How does an antibody grip a surface where lysines, acidic residues and asparagines are mixed with a few modest nonpolar side chains? Covering such a site strips water from polar groups, which then need new partners. That is the problem posed by this patch of strands, loops and helix on a DUF3568 domain-containing protein from Francisellaceae.

Target sequence: MKLKKILTATLLATSALSLSSCWLVVAGAVGAGTVAYVDGKYSMNLDGSLNDVTNATLKAISENDNLVITKKNVAPTKTDIKGKTKVGSTDFYIEIREITKNASKVTIKFGTFGDQAMSATLMGQIQKNL

Starting antibody Fv: VH: EVQLVQSGAEVKKPGSSVKVSCKASGGSFRNSIISWVRQAPGQGLEWMGVIIPIFGSTNYAQKFQGRVTITADESTSTAYMELSSLRSEDTAVYYCARDDEKGTTLAYWGQGTLVTVSS VL: NFMLTQPHSVSESPGKTVTISCTRSSGIIGSQDVQWYQQRPGSAPTTVIYENDKRPSGVPDRFSGSIDSSSNSASLTISGLKTEDEADYYCQSVDSSKRAFVFGGGTKLTVL

Here is the predicted structure of the unmutated complex.
């Protein structure tokens, strides 16, 4: 049994000094890999296959009453999900792309400019479902 | 402009292997997604597999799992498809293609490489 | 785990309209986007429709794609047929359970 099916990564808290938008440690995201937040896109590498991370993402969305999927496209190397929030009717998308057979990159964006808090919350739920 | 140029036609004996090359230009090879598709004479298109050169990760159609190997060489911007244990049914034109950014569309195609398997 | 079925051949006169169907055997057409490729004799395929109904740059607007839920099919429609449209046409989608491309069997379009 692989103890690491749920990637355990130490949450790295940084001081109150601002960091560049490329590096952000999200409070409460236990087991998270390195987070990048660029141009409103919240990205993280997860320890899971493309299929496992896709299934974990679909489950995370289903567990959130405010999120509705509008389109899902699966590809040999990626999964793309588009949706809307029920409150505010904000568009969101999630891209899941294969890195290796056991690692995937997840990118989340809410709205035109991004929403870091909503993205981090959803990413944390995805990680819990791995 | 993205261009994919493939190696020349080959004639092979049953039981042997073939390795077809696909040289890319006019775009970022490292960030590309390269698929291989074959077409037997008078037949339709059949997807064989894909590589992501930056990661070296591959995904193969189940029919070819165990016989196909797709590789990439970033220094020459070249993808390779090797098919082993050739049979006469493997006679086909082999295409490389660059997938679109979503990985759902074969956006740019090489000219094709005829591989003939005969004794 | 599905097939895409196309008619083996269709023919029509220059200036007319032809529709080529692509019927999905199981699951719902359009749950995964459908692409269309044109292959002239002796040439590699080229994309004429992607994402169900979008045209790449350089593809004339007389090429259109659509989805028909009731027949569980996608369609490629070519209006104002020209002799240069004579080619084989393939639809394509993705089998999400296998993460594999699936092609239709192809349709030979003859313009007479």
């Amino acid at each position: 049994m692989k103890l690491k099916k749920i990637l355990t990564a130490t949450l790295l808290a940084t001081s109150a000094l601002s960091l560049s938008s490329c590096w952000l440690v999200v409070a409460g995201a236990v087991g998270a890999g390195t987070v990048a937040y660029v141009d409103g896109k919240y990205s993280m590498n997860l320890d899971g296959s493309l299929n496992d991370v896709t299934n974990a993402t679909l489950k995370a969305i289903s567990e959130n009453d405010n999120l509705v999927i509008t389109k899902k496209n699966v590809a040999p190397t990626k999964t793309d999900i588009k949706g809307k929030t029920k409150v505010g009717s904000t568009d969101f998308y999630i891209e899941i792309r294969e890195i290796t057979k056991n690692a995937s990159k997840v990118t989340i964006k809410f709205g035109t400019f991004g929403d870091q808090a909503m993205s981090a919350t959803l990413m944390g739920q995805i990680q819990k479902n791995l | 402009e993205v261009q994919l140029v493939q190696s020349g036609a080959e004639v092979k004996k049953p039981g042997s292997s073939v390795k077809v090359s696909c040289k890319a230009s006019g775009g970022s090879f490292r960030n590309s997604i390269i698929s291989w598709v074959r077409q037997a004479p008078g037949q339709g298109l059949e997807w064989m597999g894909v590589i992501i050169p930056i990661f070296g990760s591959t995904n193969y159609a189940q029919k070819f799992q165990g016989r196909v190997t797709i590789t990439a060489d970033e220094s020459t911007s070249t993808a390779y498809m090797e098919l082993s244990s050739l049979r006469s049914e493997d006679t086909a034109v082999y295409y490389c293609a660059r997938d679109d950014e979503k990985g759902t569309t074969l956006a740019y195609w090489g000219q094709g490489t005829l591989v003939t398997v005969s004794s | 785990n599905f097939m895409l079925t196309q008619p083996h051949s269709v023919s029509e006169s220059p200036g007319k309209t032809v529709t080529i169907s692509c019927t999905r055997s199981s699951g719902i057409i359009g749950s995964q986007d459908v692409q269309w490729y044109q292959q002239r004799p002796g040439s590699a395929p080229t994309t004429v429709i992607y994402e169900n109904d979008k045209r790449p740059s350089g593809v004339p607007d007389r090429f259109s794609g659509s989805i028909d839920s009731s027949s569980n099919s996608a369609s490629l429609t070519i209006s104002g047929l020209k002799t240069e449209d004579e080619a084989d046409y393939y639809c394509q989608s993705v089998d999400s359970s296998k993460r594999a491309f699936v092609f239709g069997g192809g349709t030979k379009l003859t313009v007479l």

Every structure and binding outcome here is computed rather than measured. Antibody residues are labelled heavy or light, and numbering runs sequentially along each chain.

## Design 1: light F101R

Light Phe101, in CDR-L3, rests against Pro76 in a target loop. Is the F101R variant a stronger or weaker binder than the starting design?

Prediction: Much weaker. No reliable binding pose emerges. A flexible, charged arginine is probably a poor replacement for an aromatic face against the proline ring.

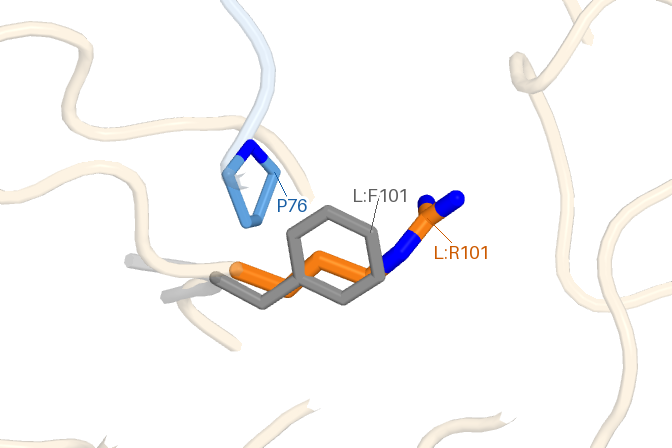
Light F101R is overlaid on the earlier pose beside target Pro76, with the old side chain gray, the new one orange and the target blue. Throughout, dashed lines are the polar contacts of just the one model drawn; the description keeps to bonds found in a majority of the models.

## Design 2: light Q32H and R99L

Light Gln32, in CDR-L1, contacts target Asn73 and Val74 and hydrogen-bonds to the Val74 backbone. Light Arg99, in CDR-L3, lies against target Leu50, Val74 and Pro76, hydrogen-bonding to Asn51, Thr54, Thr79 and the backbones of Ala75 and Lys78. Do Q32H and R99L together improve affinity?

Prediction: No, modelled affinity drops sharply, and the antibody cannot be placed with confidence. Leucine cannot supply arginine's side-chain hydrogen bonds, a likely cause, though the histidine may contribute.

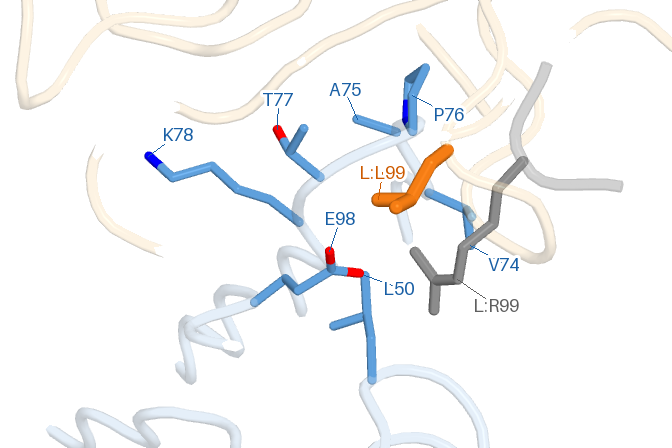
Light R99L is overlaid on the earlier pose among target Leu50, Val74, Ala75, Pro76 and Lys78.

## Design 3: heavy F55Y

Heavy Phe55, in CDR-H2, sits against target Ile99. How does F55Y fare compared with the starting design?

Prediction: It fares better. Tyrosine keeps that contact and also reaches target Arg97. Its hydroxyl may suit the polar surroundings while its ring preserves the packing. This becomes the best design so far, and F55Y is carried forward.

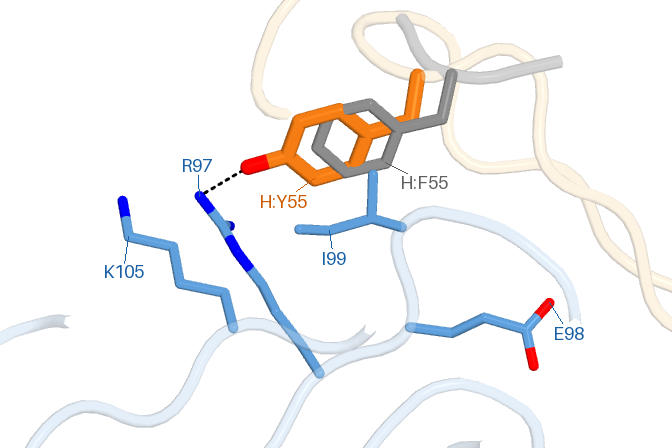
Heavy F55Y is shown with target Arg97, Glu98, Ile99 and Lys105.

## Design 4: light D33Y

Light Asp33, in CDR-L1, forms a salt bridge with target Lys71 and lies against target Asn73, hydrogen-bonding to it through both side chain and backbone. Is D33Y harmful or helpful?

Prediction: Very harmful, apparently. Tyrosine touches both residues and keeps the backbone bond, but the salt bridge and side-chain hydrogen bond disappear, along with some heavy-chain contacts. Added bulk seems unable to replace those polar pairings.

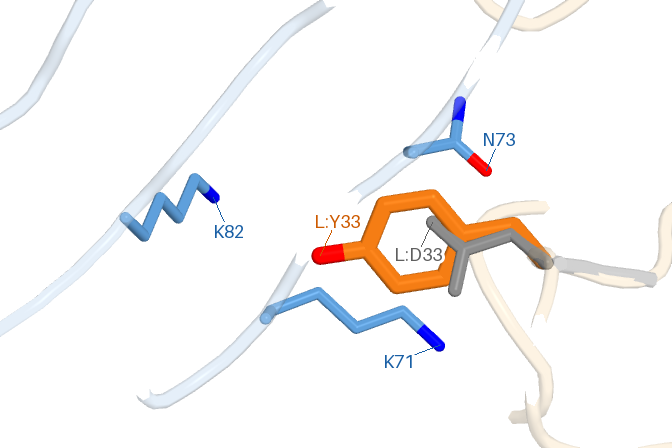
Light D33Y is shown near target Lys71, Asn73 and Lys82, with the old binder overlaid on the new pose.

## Design 5: heavy S57K and T58E

In CDR-H2, heavy Ser57 grazes target Glu98 and Ile99, while the backbone of heavy Thr58 hydrogen-bonds to target Lys101. Can S57K with T58E be regarded as beneficial for engaging the target?

Prediction: No, the pair is strongly detrimental. Although the new charges look complementary to their target neighbours, no dependable pose forms, and neither substitution can be blamed alone.

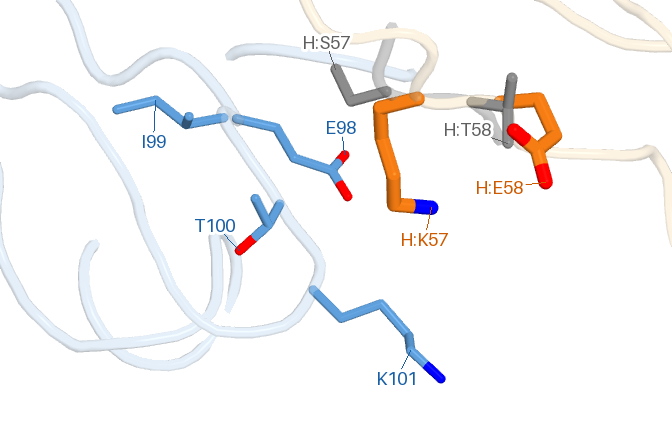
Heavy S57K and T58E appear beside target Glu98, Ile99, Thr100 and Lys101.

## Design 6: heavy S57R

Heavy Ser57, at the fringe of target Glu98 and Ile99, now changes alone. Is the S57R variant a stronger or weaker binder than the best design so far?

Prediction: Much weaker. Arginine gains a salt bridge with target Glu98 and touches Thr100 and Lys101, so the contacts do not explain the result. Together with design 5, this suggests the position tolerates long, positive side chains poorly.

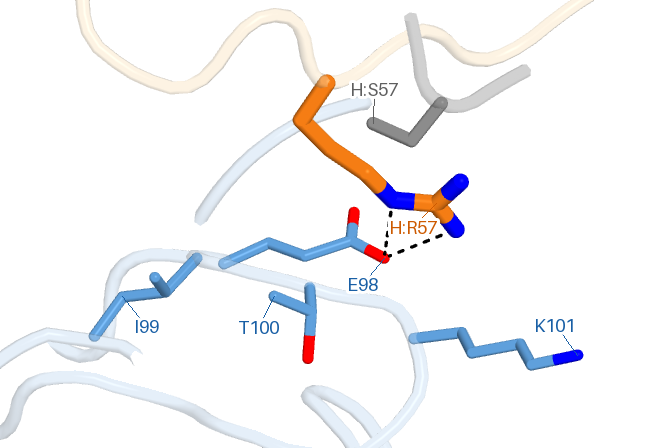
Heavy S57R is shown with target Glu98, Ile99, Thr100 and Lys101.

## Design 7: heavy I52N and K102S

Heavy Ile52, in CDR-H2, contacts target Thr77. Heavy Lys102, in CDR-H3, sits near another positive charge, target Lys82. Do I52N and K102S improve affinity?

Prediction: Yes, computed affinity improves. The asparagine brushes target Arg97 and Glu98, and the serine brushes target Ala75, Lys78 and Asp80. Heavy Ser57 settles against target Glu98, while heavy Tyr55 leaves target Arg97. Relief of charge repulsion is a plausible reason, although neither substitution is tested alone. Both join F55Y in the best design so far.

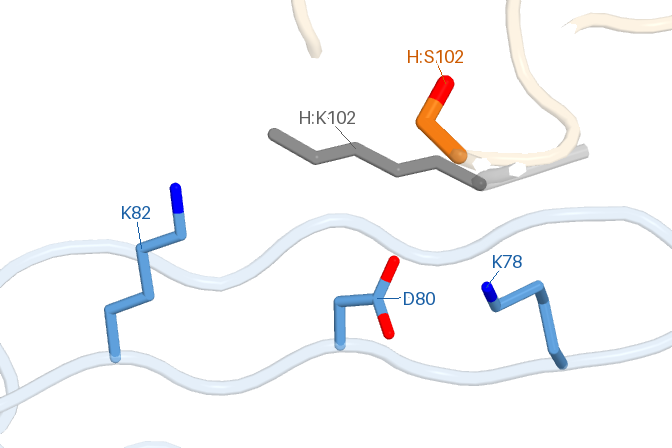
Heavy K102S is shown near target Lys78, Asp80 and Lys82.

## Design 8: light S96F and F101N

In CDR-L3, light Ser96 contacts target Val74, and light Phe101 contacts target Pro76. How does S96F with F101N fare against the best design so far?

Prediction: It fares worse. The new phenylalanine reaches target Asn51 and Thr54 as well as Val74, but the asparagine scarcely meets Pro76. Light Gln32 and Asp33 lose hydrogen bonds to the target strand, which may outweigh the gains.

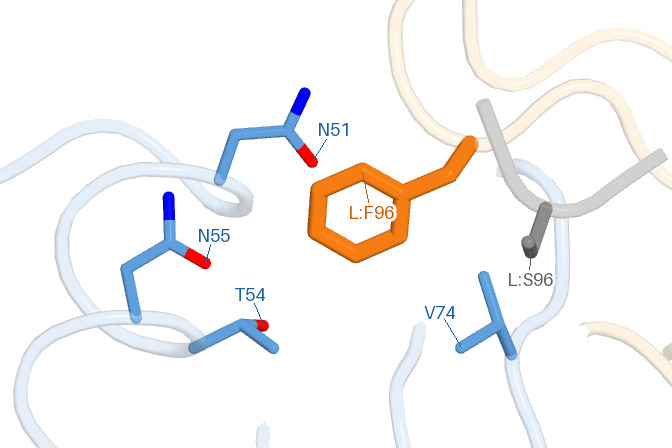
Light S96F appears with target Asn51, Thr54, Asn55 and Val74.

## Design 9: light D33T and R99F

Light Asp33 pairs with target Lys71 and Asn73, while light Arg99 hydrogen-bonds to the target helix and the residues flanking the Pro76 loop. Is combining D33T with R99F harmful or helpful?

Prediction: Very harmful, apparently, with no trustworthy pose. Threonine lacks the charge for a salt bridge, and a phenyl ring lacks arginine's hydrogen-bond donors. Either loss could be responsible.

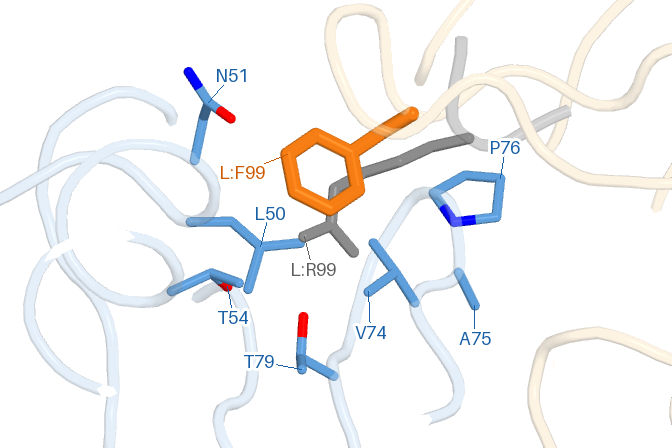
Light R99F is shown among target Leu50, Asn51, Thr54, Val74, Pro76 and Thr79.

## Design 10: light Q32E and R99F

Light Gln32 hydrogen-bonds to the backbone of target Val74, a residue that light Arg99 also touches amid its polar network. Can Q32E with R99F be regarded as beneficial?

Prediction: No, it is strongly detrimental, and the antibody's placement is uncertain. Both substitutions remove hydrogen-bond donors, which this part of the target probably needs.

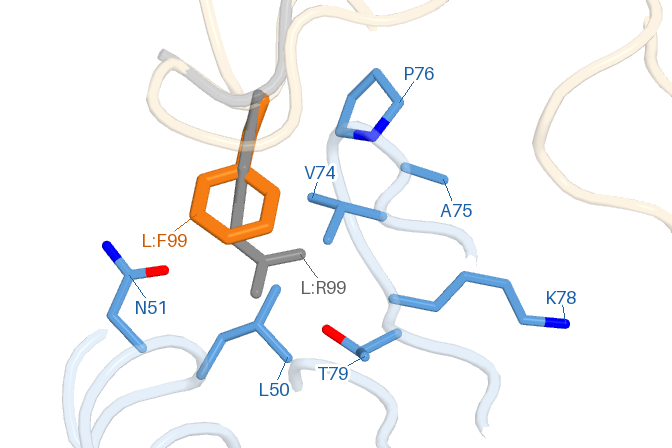
Light R99F is overlaid on the earlier pose near target Leu50, Asn51, Val74, Pro76 and Thr79.

## Design 11: light D33E

Light Asp33, the partner of target Lys71 and Asn73, is lengthened by one methylene group. Is the D33E variant a stronger or weaker binder than the best design so far?

Prediction: Weaker. Glutamate keeps the salt bridge but loses the packing and hydrogen bonds with target Asn73. The setback is smaller than with tyrosine, suggesting that both charge and length matter.

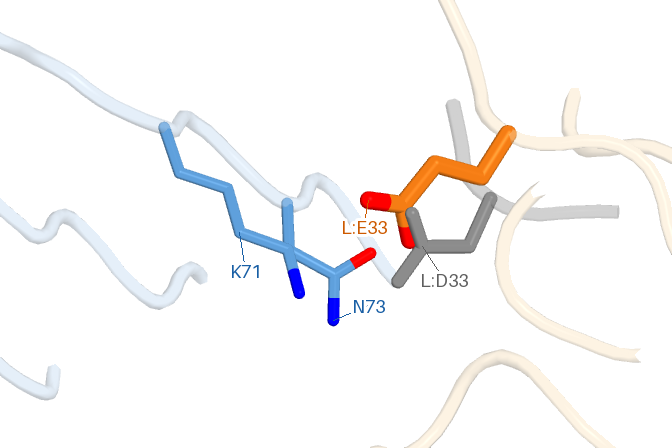
Light D33E is shown with target Lys71 and Asn73.

## Design 12: light R99S and F101H

Light Arg99 and Phe101 both lean on target Pro76, with the arginine hydrogen-bonding around it. Do R99S and F101H improve affinity?

Prediction: No, expected affinity falls steeply, and no convincing complex forms. Serine is probably too short to span arginine's partners, and histidine offers a more polar ring. Their separate effects remain unresolved.

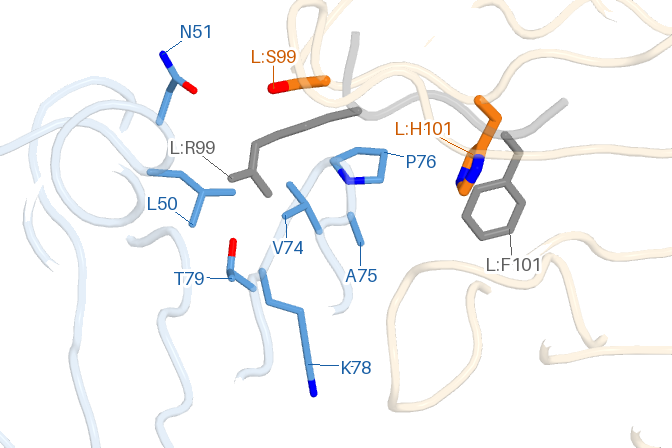
Light R99S and F101H appear among target Leu50, Asn51, Val74, Pro76 and Thr79.

## Design 13: heavy G103K

Heavy Gly103, in CDR-H3, skims target Ala75, Pro76 and Lys78. How does G103K fare compared with the best design so far?

Prediction: It fares far worse. Lysine makes only glancing contact with target Lys78, and heavy Thr58 loses its backbone bond to target Lys101. Positive charge may be unwelcome near the target's lysines, or the loop may need glycine's flexibility.

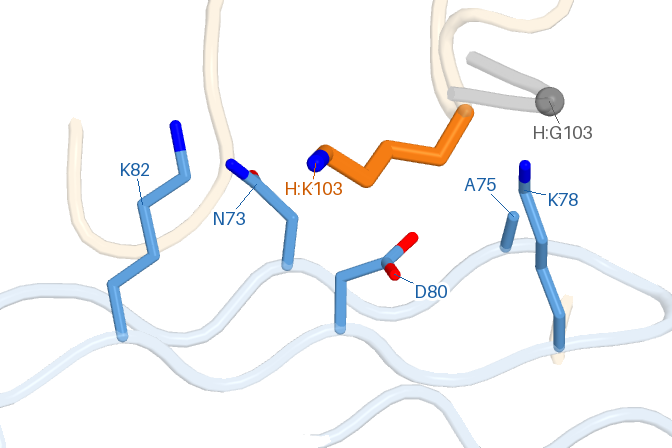
Heavy G103K is shown with target Asn73, Ala75, Lys78, Asp80 and Lys82.

## Design 14: light S96F

Light Ser96, which rests on target Val74, changes this time with light Phe101 intact. Is S96F harmful or helpful?

Prediction: Harmful, apparently, even alone. Phenylalanine again adds contacts with target Asn51 and Thr54. However, light Gln32 and Asp33 each lose a hydrogen bond to the target strand, and heavy Trp47, in the framework, leaves target Pro76. The bulky ring probably shifts how the antibody sits.

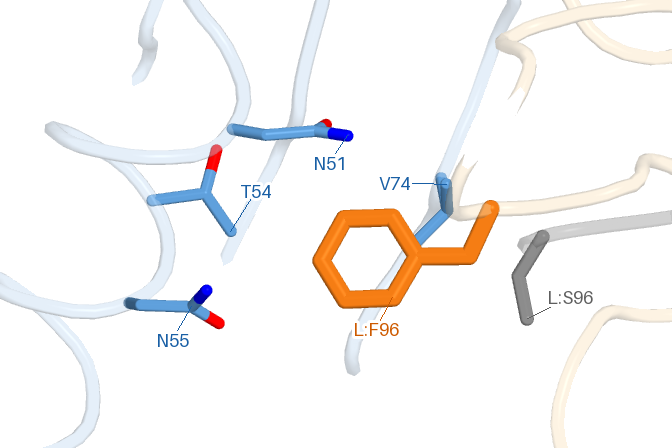
Light S96F is shown beside target Asn51, Thr54, Asn55 and Val74.

## Design 15: heavy I33L and T104D

Heavy Ile33, in CDR-H1, lightly touches target Thr77 and Arg97. Heavy Thr104, in CDR-H3, grazes target Val74 and Ala75. Can I33L with T104D be regarded as beneficial?

Prediction: No, the pair is detrimental. Leucine keeps the same faint contacts. The new aspartate and light Gln32 gain hydrogen bonds to target Asn73, while light Asp33 loses one. Competition for that asparagine may be the cost, though the leucine cannot be ruled out.

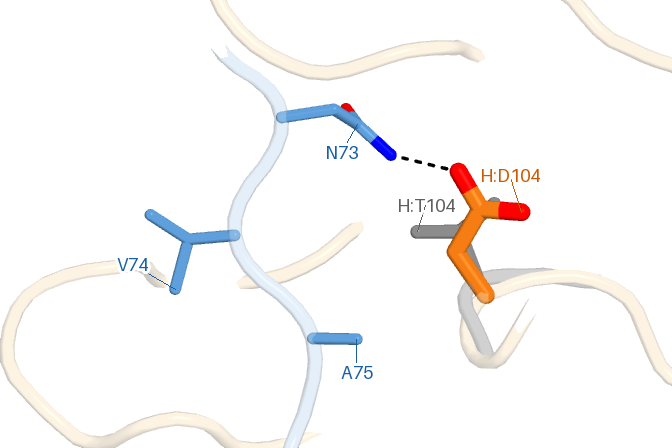
Heavy T104D appears with target Asn73, Val74 and Ala75.

## What this target wants

Design 7, carrying heavy I52N, F55Y and K102S, is the best overall. It is predicted to bind better than the starting design, with a confidently modelled interface.

Final sequence: VH: EVQLVQSGAEVKKPGSSVKVSCKASGGSFRNSIISWVRQAPGQGLEWMGVINPIYGSTNYAQKFQGRVTITADESTSTAYMELSSLRSEDTAVYYCARDDESGTTLAYWGQGTLVTVSS VL: NFMLTQPHSVSESPGKTVTISCTRSSGIIGSQDVQWYQQRPGSAPTTVIYENDKRPSGVPDRFSGSIDSSSNSASLTISGLKTEDEADYYCQSVDSSKRAFVFGGGTKLTVL

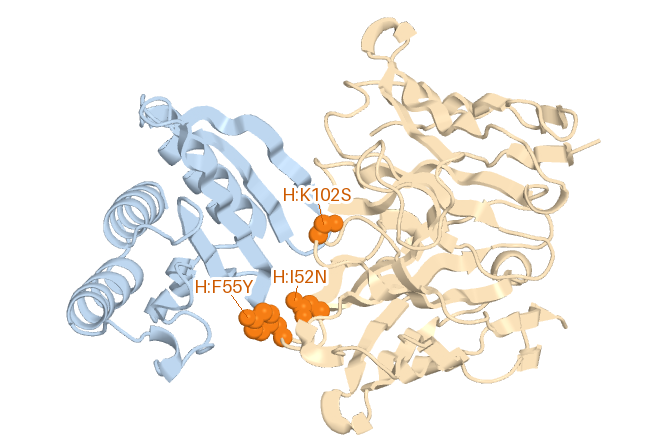
The whole final complex shows the target in pale blue, the antibody in pale orange and the side chains that differ from the start as orange spheres.

The predictions favor a precise light-chain grip on the target stretch from Lys71 to Thr79. Light position 99 calls for arginine, whose reach and donors link that stretch to the helix, although it is only ever replaced alongside another residue. Light 33 needs a short acid for target Lys71 and Asn73, and light 96 does better small. Light Gln32 supplies a bond to the target backbone, while the aromatic rings of light Phe101 and heavy Trp47 cover target Pro76.

On the heavy chain, the predictions favor tyrosine at 55 against target Ile99, serine at 57, glycine at 103, and the combination of Asn52 and Ser102. They disfavor long, positive side chains at heavy 57, heavy 103 and light 101, and substitutions that gain new contacts at the expense of the existing hydrogen bonds to target Asn73 and Val74.